# Substitutions at the interface of a nanobody and ribosomal protein eS24

The target was eS24, a protein of the small ribosomal subunit from Candidatus Bathyarchaeota. Its site consisted mainly of β-strands, with an adjoining loop, and presented hydrophobic side chains among charged and polar ones.

Target sequence: MEIKFVSVKKNPLLNRKEVDFLIEQYSTKTPSRLEVKRKIAAEMKSSEETVFVKKMKTLTGSNITVGIANIYETSKIAELIEPEHIKKRNLKKEKKEEEAKK

Starting nanobody (VHH) sequence: QVQLQESGGGLVQAGGSLRLSCAASGSISSTWIMTWYRQAPGKQREWVATMFSDGGPIYASSVEGRFTLSRDNAKNTVYLQMNSLKPEDTAVYYCNLMIEEGDYWGQGTQVTVSS

Predicted starting complex, target first:
């Protein structure tokens, strides 16, 4: 998949970057939020823990997905600011691992 | 709470022009994506064009070169200028606003292009 950051805005009050992105997909299904999160982290040279996909959707009748994400300076700041429902979506895999240890 | 109102639809002869408006009321974050869709009777809703808060626009291939997006940030309004209209452009046109807090739709405006 190819990702383009259409807008990158720094928010110094919240210590994060706020981005609009566009993904063009040729031979794959609609990317998952986790795949998008990983791609953004790689492209922005950031850790996955600091990247939060807020909204994304595929434009009907196209191979284009558009979305909005926040990229924090640190995971500490992200934990303080990001809403719980967004954090839960981004931490789904850790919950499964904890259950398996029992 | 955000509300969207489309306007500018109507009846026009083929080859004519219309300008649609999507006006947003309420508080809008600085990062947003606004998309025009259309739906003809008996067909699936299809993407027409998208404007980003600080970039774009992008267009579906069926309308590129004929349709132009623009915006007036002071009025929180996005415009769709539709030129060289064809009967196949006949549809209800919807605007959609995506912001981090939600995904909002207008009620639609009818565009009818007669031959």
């Amino acid at each position: 998949m190819e990702i383009k950051f259409v807008s990158v805005k720094k928010n110094p009050l919240l210590n994060r970057k706020e981005v609009d992105f566009l993904i063009e997909q040729y031979s794959t299904k609609t990317p998952s939020r986790l795949e998008v999160k990983r791609k953004i982290a790689a492209e922005m040279k950031s850790s996955e823990e600091t990247v939060f996909v807020k909204k994304m959707k595929t434009l009907t009748g196209s191979n284009i997905t558009v979305g909005i994400a926040n990229i924090y300076e640190t995971s500490k700041i992200a934990e303080l600011i990001e809403p719980e429902h967004i954090k839960k979506r981004n931490l789904k895999k850790e919950k499964k691992e904890e259950e398996a240890k029992k | 709470q955000v509300q969207l109102q489309e306007s500018g639809g109507g009846l026009v002869q083929a080859g004519g022009s219309l300008r649609l408006s999507c006006a947003a009321s309420g508080s809008i974050s600085s990062t947003w994506i606004m998309t025009w869709y259309r739906q003809a009777p008996g067909k699936q809703r299809e993407w027409v064009a998208t404007m980003f808060s600080d970039g774009g626009p992008i267009y579906a291939s069926s309308v590129e070169g004929r349709f132009t997006l623009s915006r007036d940030n002071a009025k929180n309004t996005v415009y769709l200028q539709m030129n060289s209209l064809k009967p196949e452009d006949t549809a209800v046109y919807y605007c959609n606003l995506m912001i981090e807090e939600g995904d909002y739709w207008g009620q639609g405006t009818q565009v009818t292009v007669s031959s």

Residues are numbered sequentially along each chain, without an antibody numbering scheme. All structures and changes in binding were computed rather than measured.

In the starting binder, Ile33 of the first complementarity-determining region (CDR1) and Phe52 of CDR2 lay against the target strands around Asp20 and Val66. Framework Trp47 met the target loop and made a backbone hydrogen bond to its Thr60. In CDR3, Glu100 and Asp103 formed salt bridges with target Arg16 and Lys57, respectively.

## Step 1. G56T

The G56T variant was predicted to engage the target more strongly than the starting design did. Gly56 in CDR2 had only grazed target Val6, whereas threonine settled against it, probably because its branched side chain supplied surface that glycine lacks. Nearby, binder Asp54 shifted from target Lys9 to Val6 and Ser7. The substitution was carried forward.

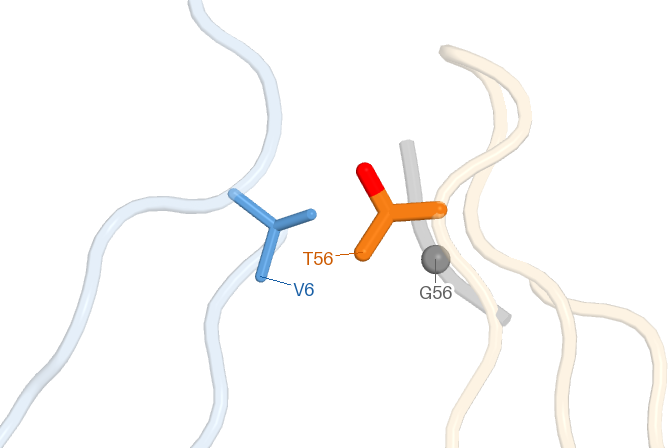
G56T beside target Val6, with the old side chain in gray, the new one in orange and the target in blue. Each close-up shows one of several predicted models, with close polar atoms joined by dashes; the text follows the consensus of the predictions, so the two can differ.

## Step 2. I58R

The predicted effect of I58R on binding was negative. Ile58 in CDR2 had rested against target Ile64. Arginine instead touched target Leu22 and formed a salt bridge with Glu24, but also approached the positive Lys4. Repulsion and the lost hydrophobic contact may have outweighed the new ion pair, and isoleucine was retained.

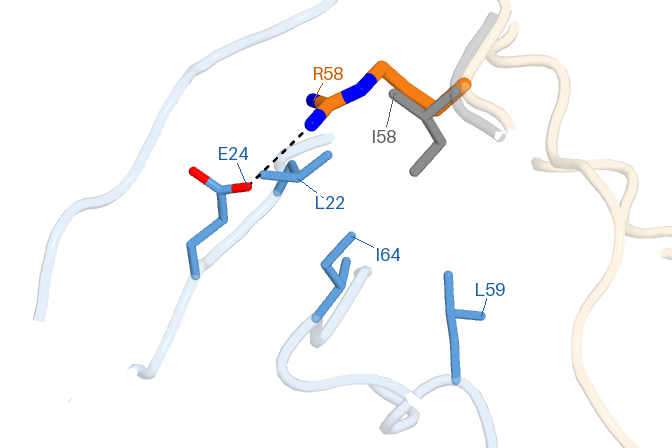
I58R with target Leu22, Glu24, Leu59 and Ile64.

## Step 3. D54V

The D54V variant was computed to be a far weaker binder than the best design so far. Asp54 in CDR2 had contacted target Val6 and Ser7, but valine kept only Ser7. Binder Thr56 also lost target Val6, and binder Thr31 and Met98 lost target Asp20 and Val66, respectively. The cost therefore seemed to extend across the interface, and the substitution was set aside.

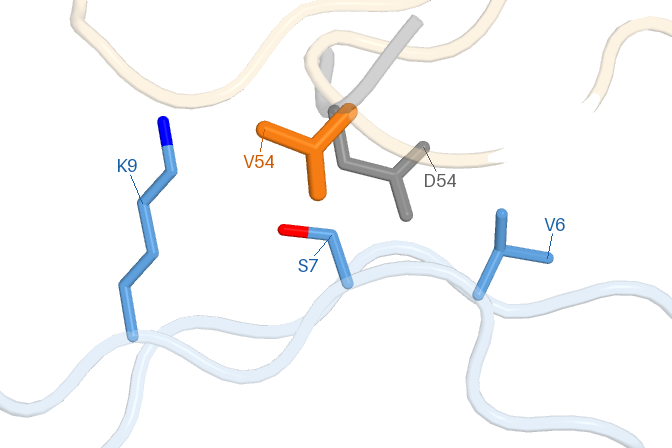
D54V with target Val6, Ser7 and Lys9.

## Step 4. M98Y/I99Q

In the model, the M98Y/I99Q variant engaged the target less strongly than the best design so far did. In CDR3, Tyr98 stayed against target Lys55 and Lys57 and hydrogen-bonded to the Met56 backbone, but gave up methionine's contacts with Val66 and Gly67. Binder residue 99 remained peripheral. The salt bridge from binder Asp103 to target Lys57 disappeared, perhaps displaced by the bulky ring, although the substitutions were not tested separately. Neither was kept.

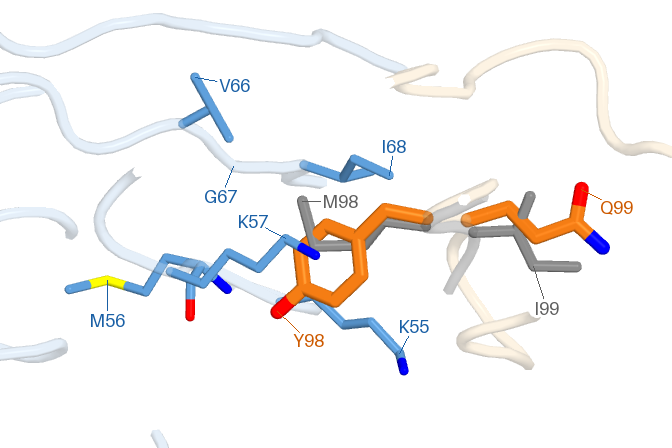
M98Y/I99Q with target Lys55, Met56, Lys57, Val66, Gly67 and Ile68.

## Step 5. T50Y/F52M/G102W

The computed effect of T50Y/F52M/G102W on binding was strongly negative. Binder Phe52 had covered target Val6, Asp20, Leu22 and Val66, while binder Thr50 and Gly102 had brushed target Leu59 and Lys55, respectively. The variant could not be placed reliably on the target, so no new contacts could explain the result. It was discarded.

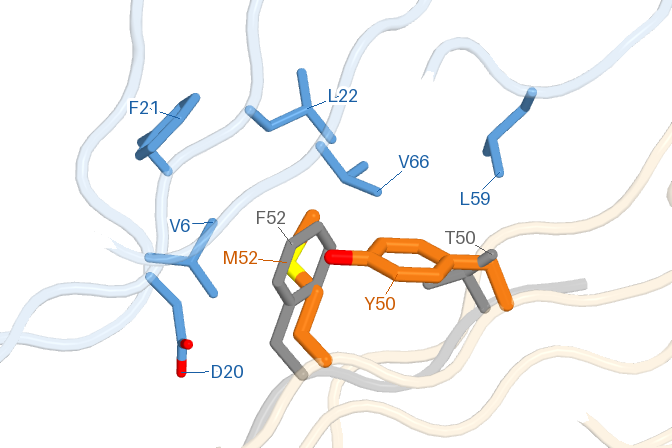
T50Y/F52M with target Val6, Asp20, Leu22, Leu59 and Val66.

## Step 6. F52Y/T56A

The F52Y/T56A variant was predicted to be a much weaker binder than the best design so far. In CDR2, tyrosine preserved most of the phenylalanine contacts but lost target Leu22, and alanine no longer reached target Val6. Binder Thr31, Ile33 and Ser53 each lost an interaction with target Asp20. The added hydroxyl, the loss of Thr56 or both could have been responsible, and neither substitution was kept.

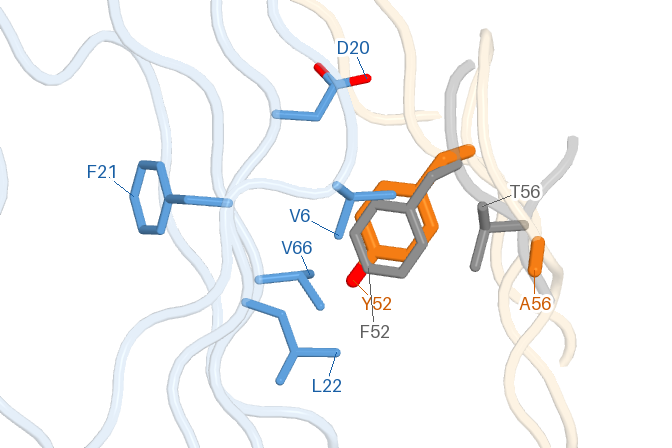
F52Y/T56A with target Val6, Asp20, Leu22 and Val66.

## Step 7. M98L/E101D

The M98L/E101D variant was modelled as engaging the target more strongly than the best design so far did. In CDR3, Leu98 lay against target Lys55 and Lys57 without reaching Val66 and Gly67 as methionine had. Asp101 of the binder lightly touched target Lys55, where glutamate had made no lasting contact.

The salt bridge from binder Glu100 to target Arg16, seen at the start, was regained, while binder Asp54 lost target Val6 and binder Asn96 lost its hydrogen bond to target Lys57. Leucine may suit the hydrocarbon stems of the lysines, but these mixed changes did not clearly explain the gain. Both substitutions were carried forward.

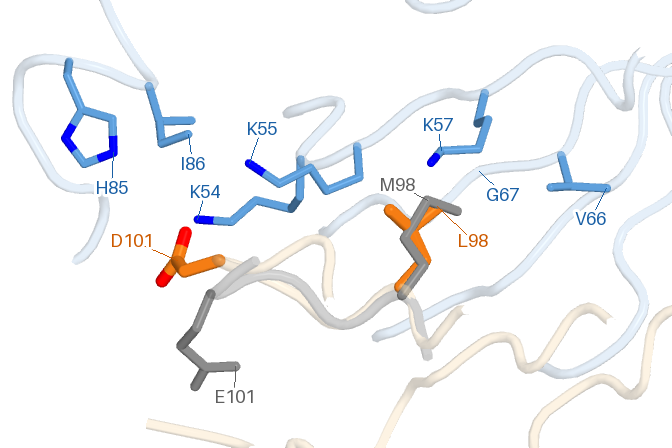
M98L/E101D with target Lys54, Lys55, Lys57, Val66 and Gly67.

## Step 8. T31S

The predicted effect of T31S on binding was neutral. Serine in CDR1 contacted target Ile68 as threonine had, and binder Ser53 gained a hydrogen bond to target Lys9. The threonine methyl group apparently contributed little, and the design was left unchanged.

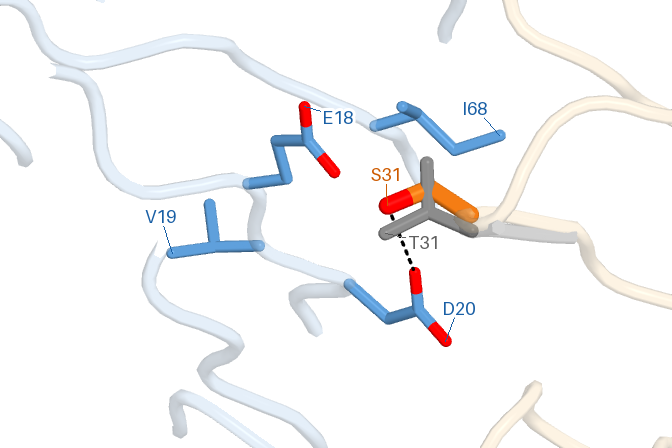
T31S with target Glu18, Val19, Asp20 and Ile68.

## Step 9. T31R/I58R

The T31R/I58R variant was computed to be a weaker binder than the best design so far. Binder Arg31 left target Ile68 for Glu18 and hydrogen-bonded to Asn70 and the Ala69 backbone, although it approached the like charge of Arg16. Binder Arg58 exchanged target Ile64 for Leu22, and binder Ile33 and Phe52 lost target Asp20. Because I58R alone had been unfavorable, it may have accounted for the decline. The pair was not kept.

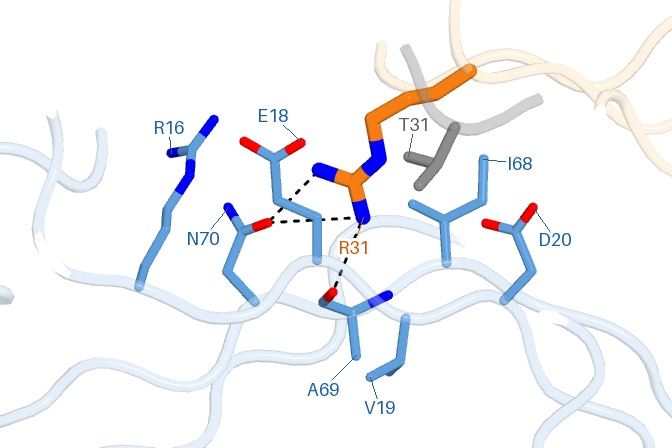
T31R with target Arg16, Glu18, Ile68, Ala69 and Asn70.

## Step 10. D54V

This time, the D54V variant was predicted to engage the target about as strongly as the best design so far did. Valine preserved the contact with target Ser7, although binder Thr56 again lost target Val6. Binder Asp54 had already lost its own Val6 contact in step 7, which may explain why replacing it cost less than in step 3. The substitution was not adopted here.

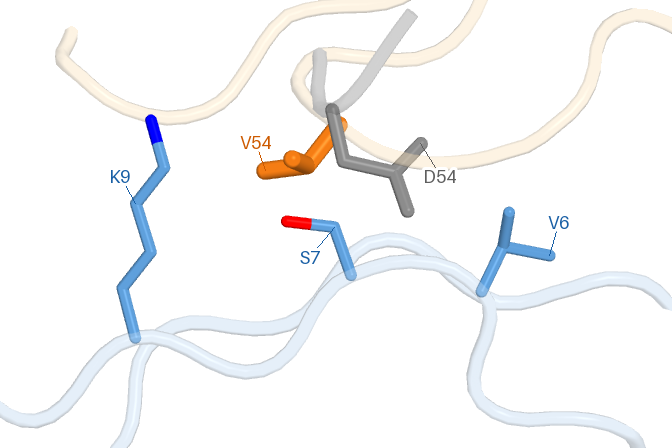
D54V with target Val6, Ser7 and Lys9.

## Step 11. E100Q

The modelled effect of E100Q on binding was neutral. Glu100 in CDR3 had formed salt bridges with target Arg16 and Lys54, but also lay near the negative Glu82. Glutamine kept only the hydrogen bond to target Asn70. Lost attraction may have been balanced by reduced repulsion and a lower cost of shedding water. Glutamate was retained.

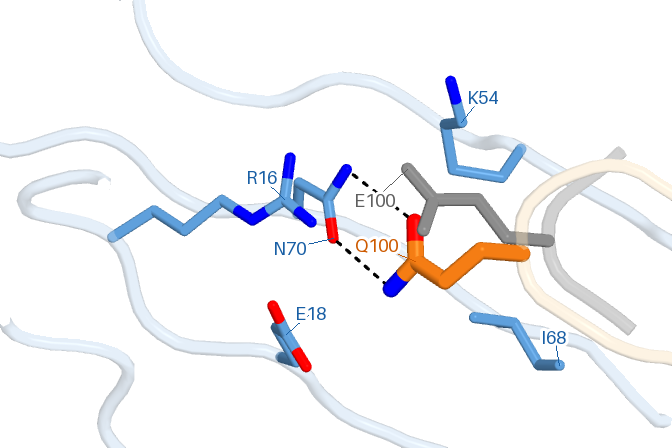
E100Q with target Arg16, Lys54 and Asn70.

## Step 12. F52S/D54L/I99L

The F52S/D54L/I99L variant was predicted to be a far weaker binder than the best design so far. The broad contact of binder Phe52 gave way to a serine hydrogen bond with target Asp20. Binder residue 54 moved from target Ser7 to Asp20, while Leu99 in CDR3 stayed marginal. Framework Trp47 also lost target Ser62, suggesting that the binder had shifted, possibly for lack of the aromatic ring. The variant was discarded.

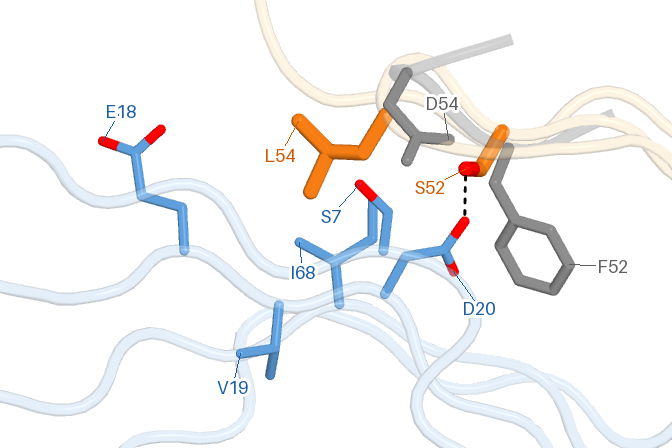
F52S/D54L, with the old binder laid onto the new pose, beside target Ser7, Glu18, Val19, Asp20 and Ile68.

## Step 13. T31R/D54V/P57T

The T31R/D54V/P57T variant was computed to engage the target more strongly than the best design so far did. Where binder Thr31 had touched target Ile68, arginine lay along Glu18 and hydrogen-bonded to Asn70 and the backbones of Val19 and Ala69, despite the nearby Arg16. In CDR2, Val54 kept the contact with target Ser7, and residue 57 made no persistent contact before or after.

The long reach and hydrogen-bond donors of arginine offered a plausible explanation, but no variant isolated it, and removing proline could also have altered CDR2. All three substitutions were carried forward.

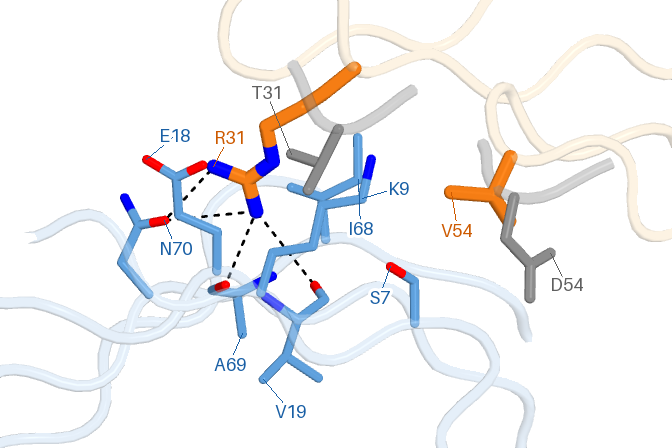
T31R/D54V with target Ser7, Glu18, Val19, Ala69 and Asn70.

## Step 14. I33T/T50S

The predicted effect of I33T/T50S on binding was strongly negative. Ile33 in CDR1 had spanned target Val66, Gly67 and Ile68, whereas the smaller, more polar threonine held no stable contact. Binder Ser50 skimmed target Leu59 much as threonine had. Lost hydrophobic contact at position 33 was thus the likelier cause, and neither substitution was kept.

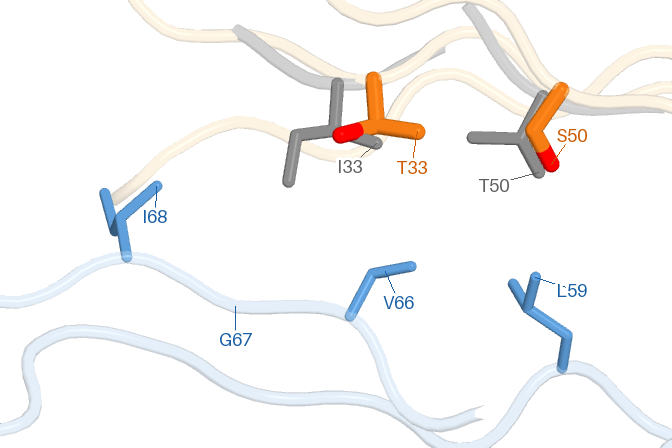
I33T/T50S with target Leu59, Val66, Gly67 and Ile68.

## Step 15. R31G/F52W

The R31G/F52W variant was modelled as a much weaker binder than the best design so far. Glycine removed the whole hydrogen-bond network of binder Arg31. Tryptophan kept the phenylalanine contacts with target Val6, Asp20 and Val66 and added Leu22. This pattern pointed toward the loss of arginine, although a poor fit of the larger ring could not be excluded. The variant was set aside.

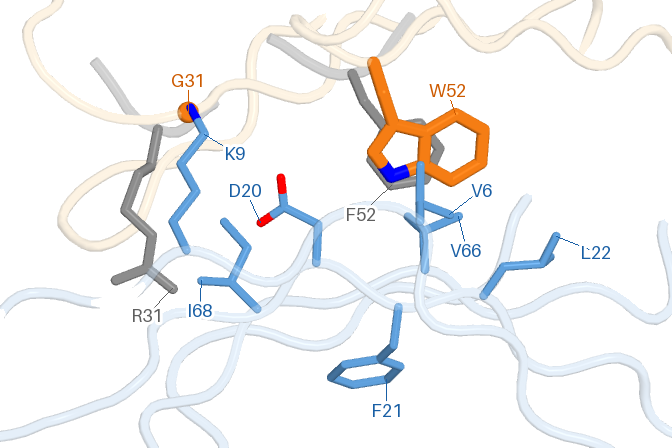
R31G/F52W with target Val6, Asp20, Leu22, Val66 and Ile68.

## Step 16. F52S

The F52S variant was predicted to engage the target far less strongly than the best design so far did. Serine still touched target Val6 but lost Asp20 and Val66. Binder Ile33 also lost target Val66, and framework Trp47 lost both its backbone hydrogen bond to target Thr60 and its contact with Ser62. This single substitution suggested that the ring helped to seat the wider interface. Phenylalanine was retained.

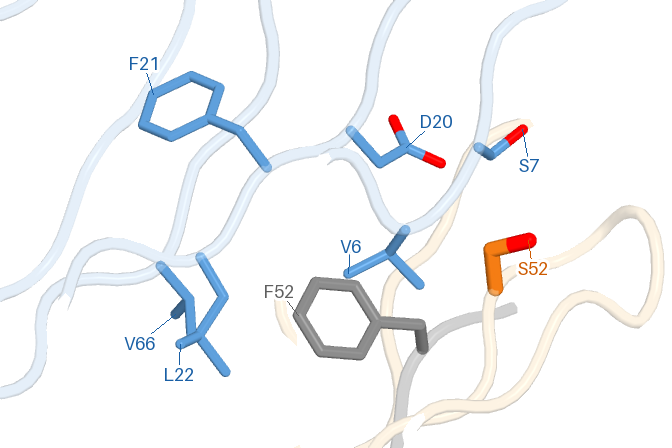
F52S with target Val6, Asp20, Leu22 and Val66.

## Step 17. L98N/G102E/D103Y

The computed effect of L98N/G102E/D103Y on binding was strongly negative. In CDR3, Asn98 scarcely reached target Lys55 and Lys57, against which leucine had rested, and binder Glu102 found no steady partner. Binder Tyr103 lay against both lysines but could not reproduce the aspartate salt bridge to Lys57. Losing aliphatic contact and charge pairing together probably outweighed the new ring contacts. None of the substitutions was kept.

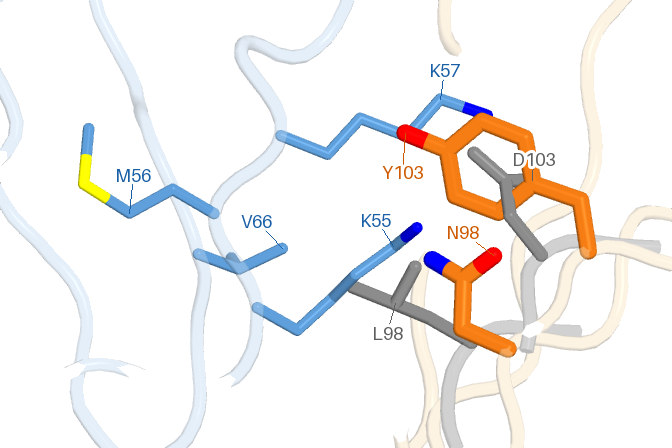
L98N/D103Y with target Lys55, Met56, Lys57 and Val66.

## Step 18. I33L/G102P

The I33L/G102P variant was predicted to be a far weaker binder than the best design so far. Leucine in CDR1 kept target Val66 but lost Gly67 and Ile68, suggesting that branching mattered as well as hydrophobicity. Proline lost the faint contact of glycine with target Lys55 and may also have constrained CDR3. Their contributions could not be separated, and both were discarded.

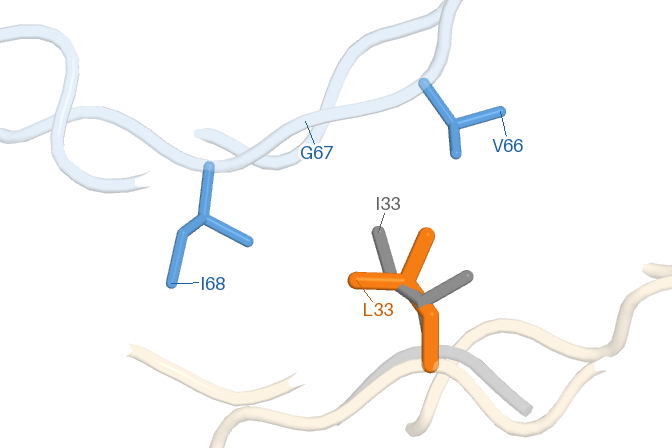
I33L with target Val66, Gly67 and Ile68.

## The final design and what the target favors

The best design overall came from step 13 and carried T31R/D54V/G56T/P57T/M98L/E101D. It was predicted to bind far better than the starting nanobody, and its interface was modelled with confidence.

Final sequence: QVQLQESGGGLVQAGGSLRLSCAASGSISSRWIMTWYRQAPGKQREWVATMFSVGTTIYASSVEGRFTLSRDNAKNTVYLQMNSLKPEDTAVYYCNLLIEDGDYWGQGTQVTVSS

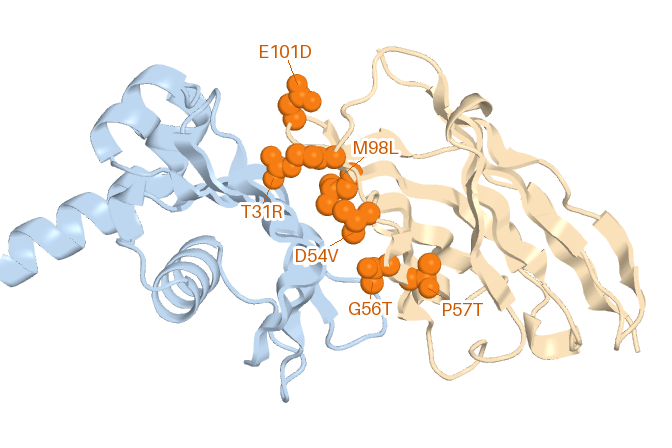
The whole final complex, with the target in pale blue, the binder in pale orange and the side chains that differ from the start as orange spheres.

The predictions favored a hydrophobic center, with binder Ile33 across target Val66 to Ile68 and binder Phe52 over target Val6, Asp20 and Val66. Beside it they favored threonine at binder position 56, against target Val6, and isoleucine over arginine at 58. Framework Trp47 held the target loop but was never varied.

Toward the edges, the favored design used Arg31 to hydrogen-bond to the target backbone, Leu98 to meet target Lys55 and Lys57, and Asp103 to pair with the latter, although the evidence for each came from combined substitutions. Binder position 100 tolerated losing its charge, and the effect of valine at 54 depended on the surrounding sequence.

The predictions argued most directly against serine at binder position 52 and arginine at 58. Less directly, they discouraged the other replacements tried for Phe52, threonine or leucine at 33, glycine at 31, and asparagine or tyrosine at 98.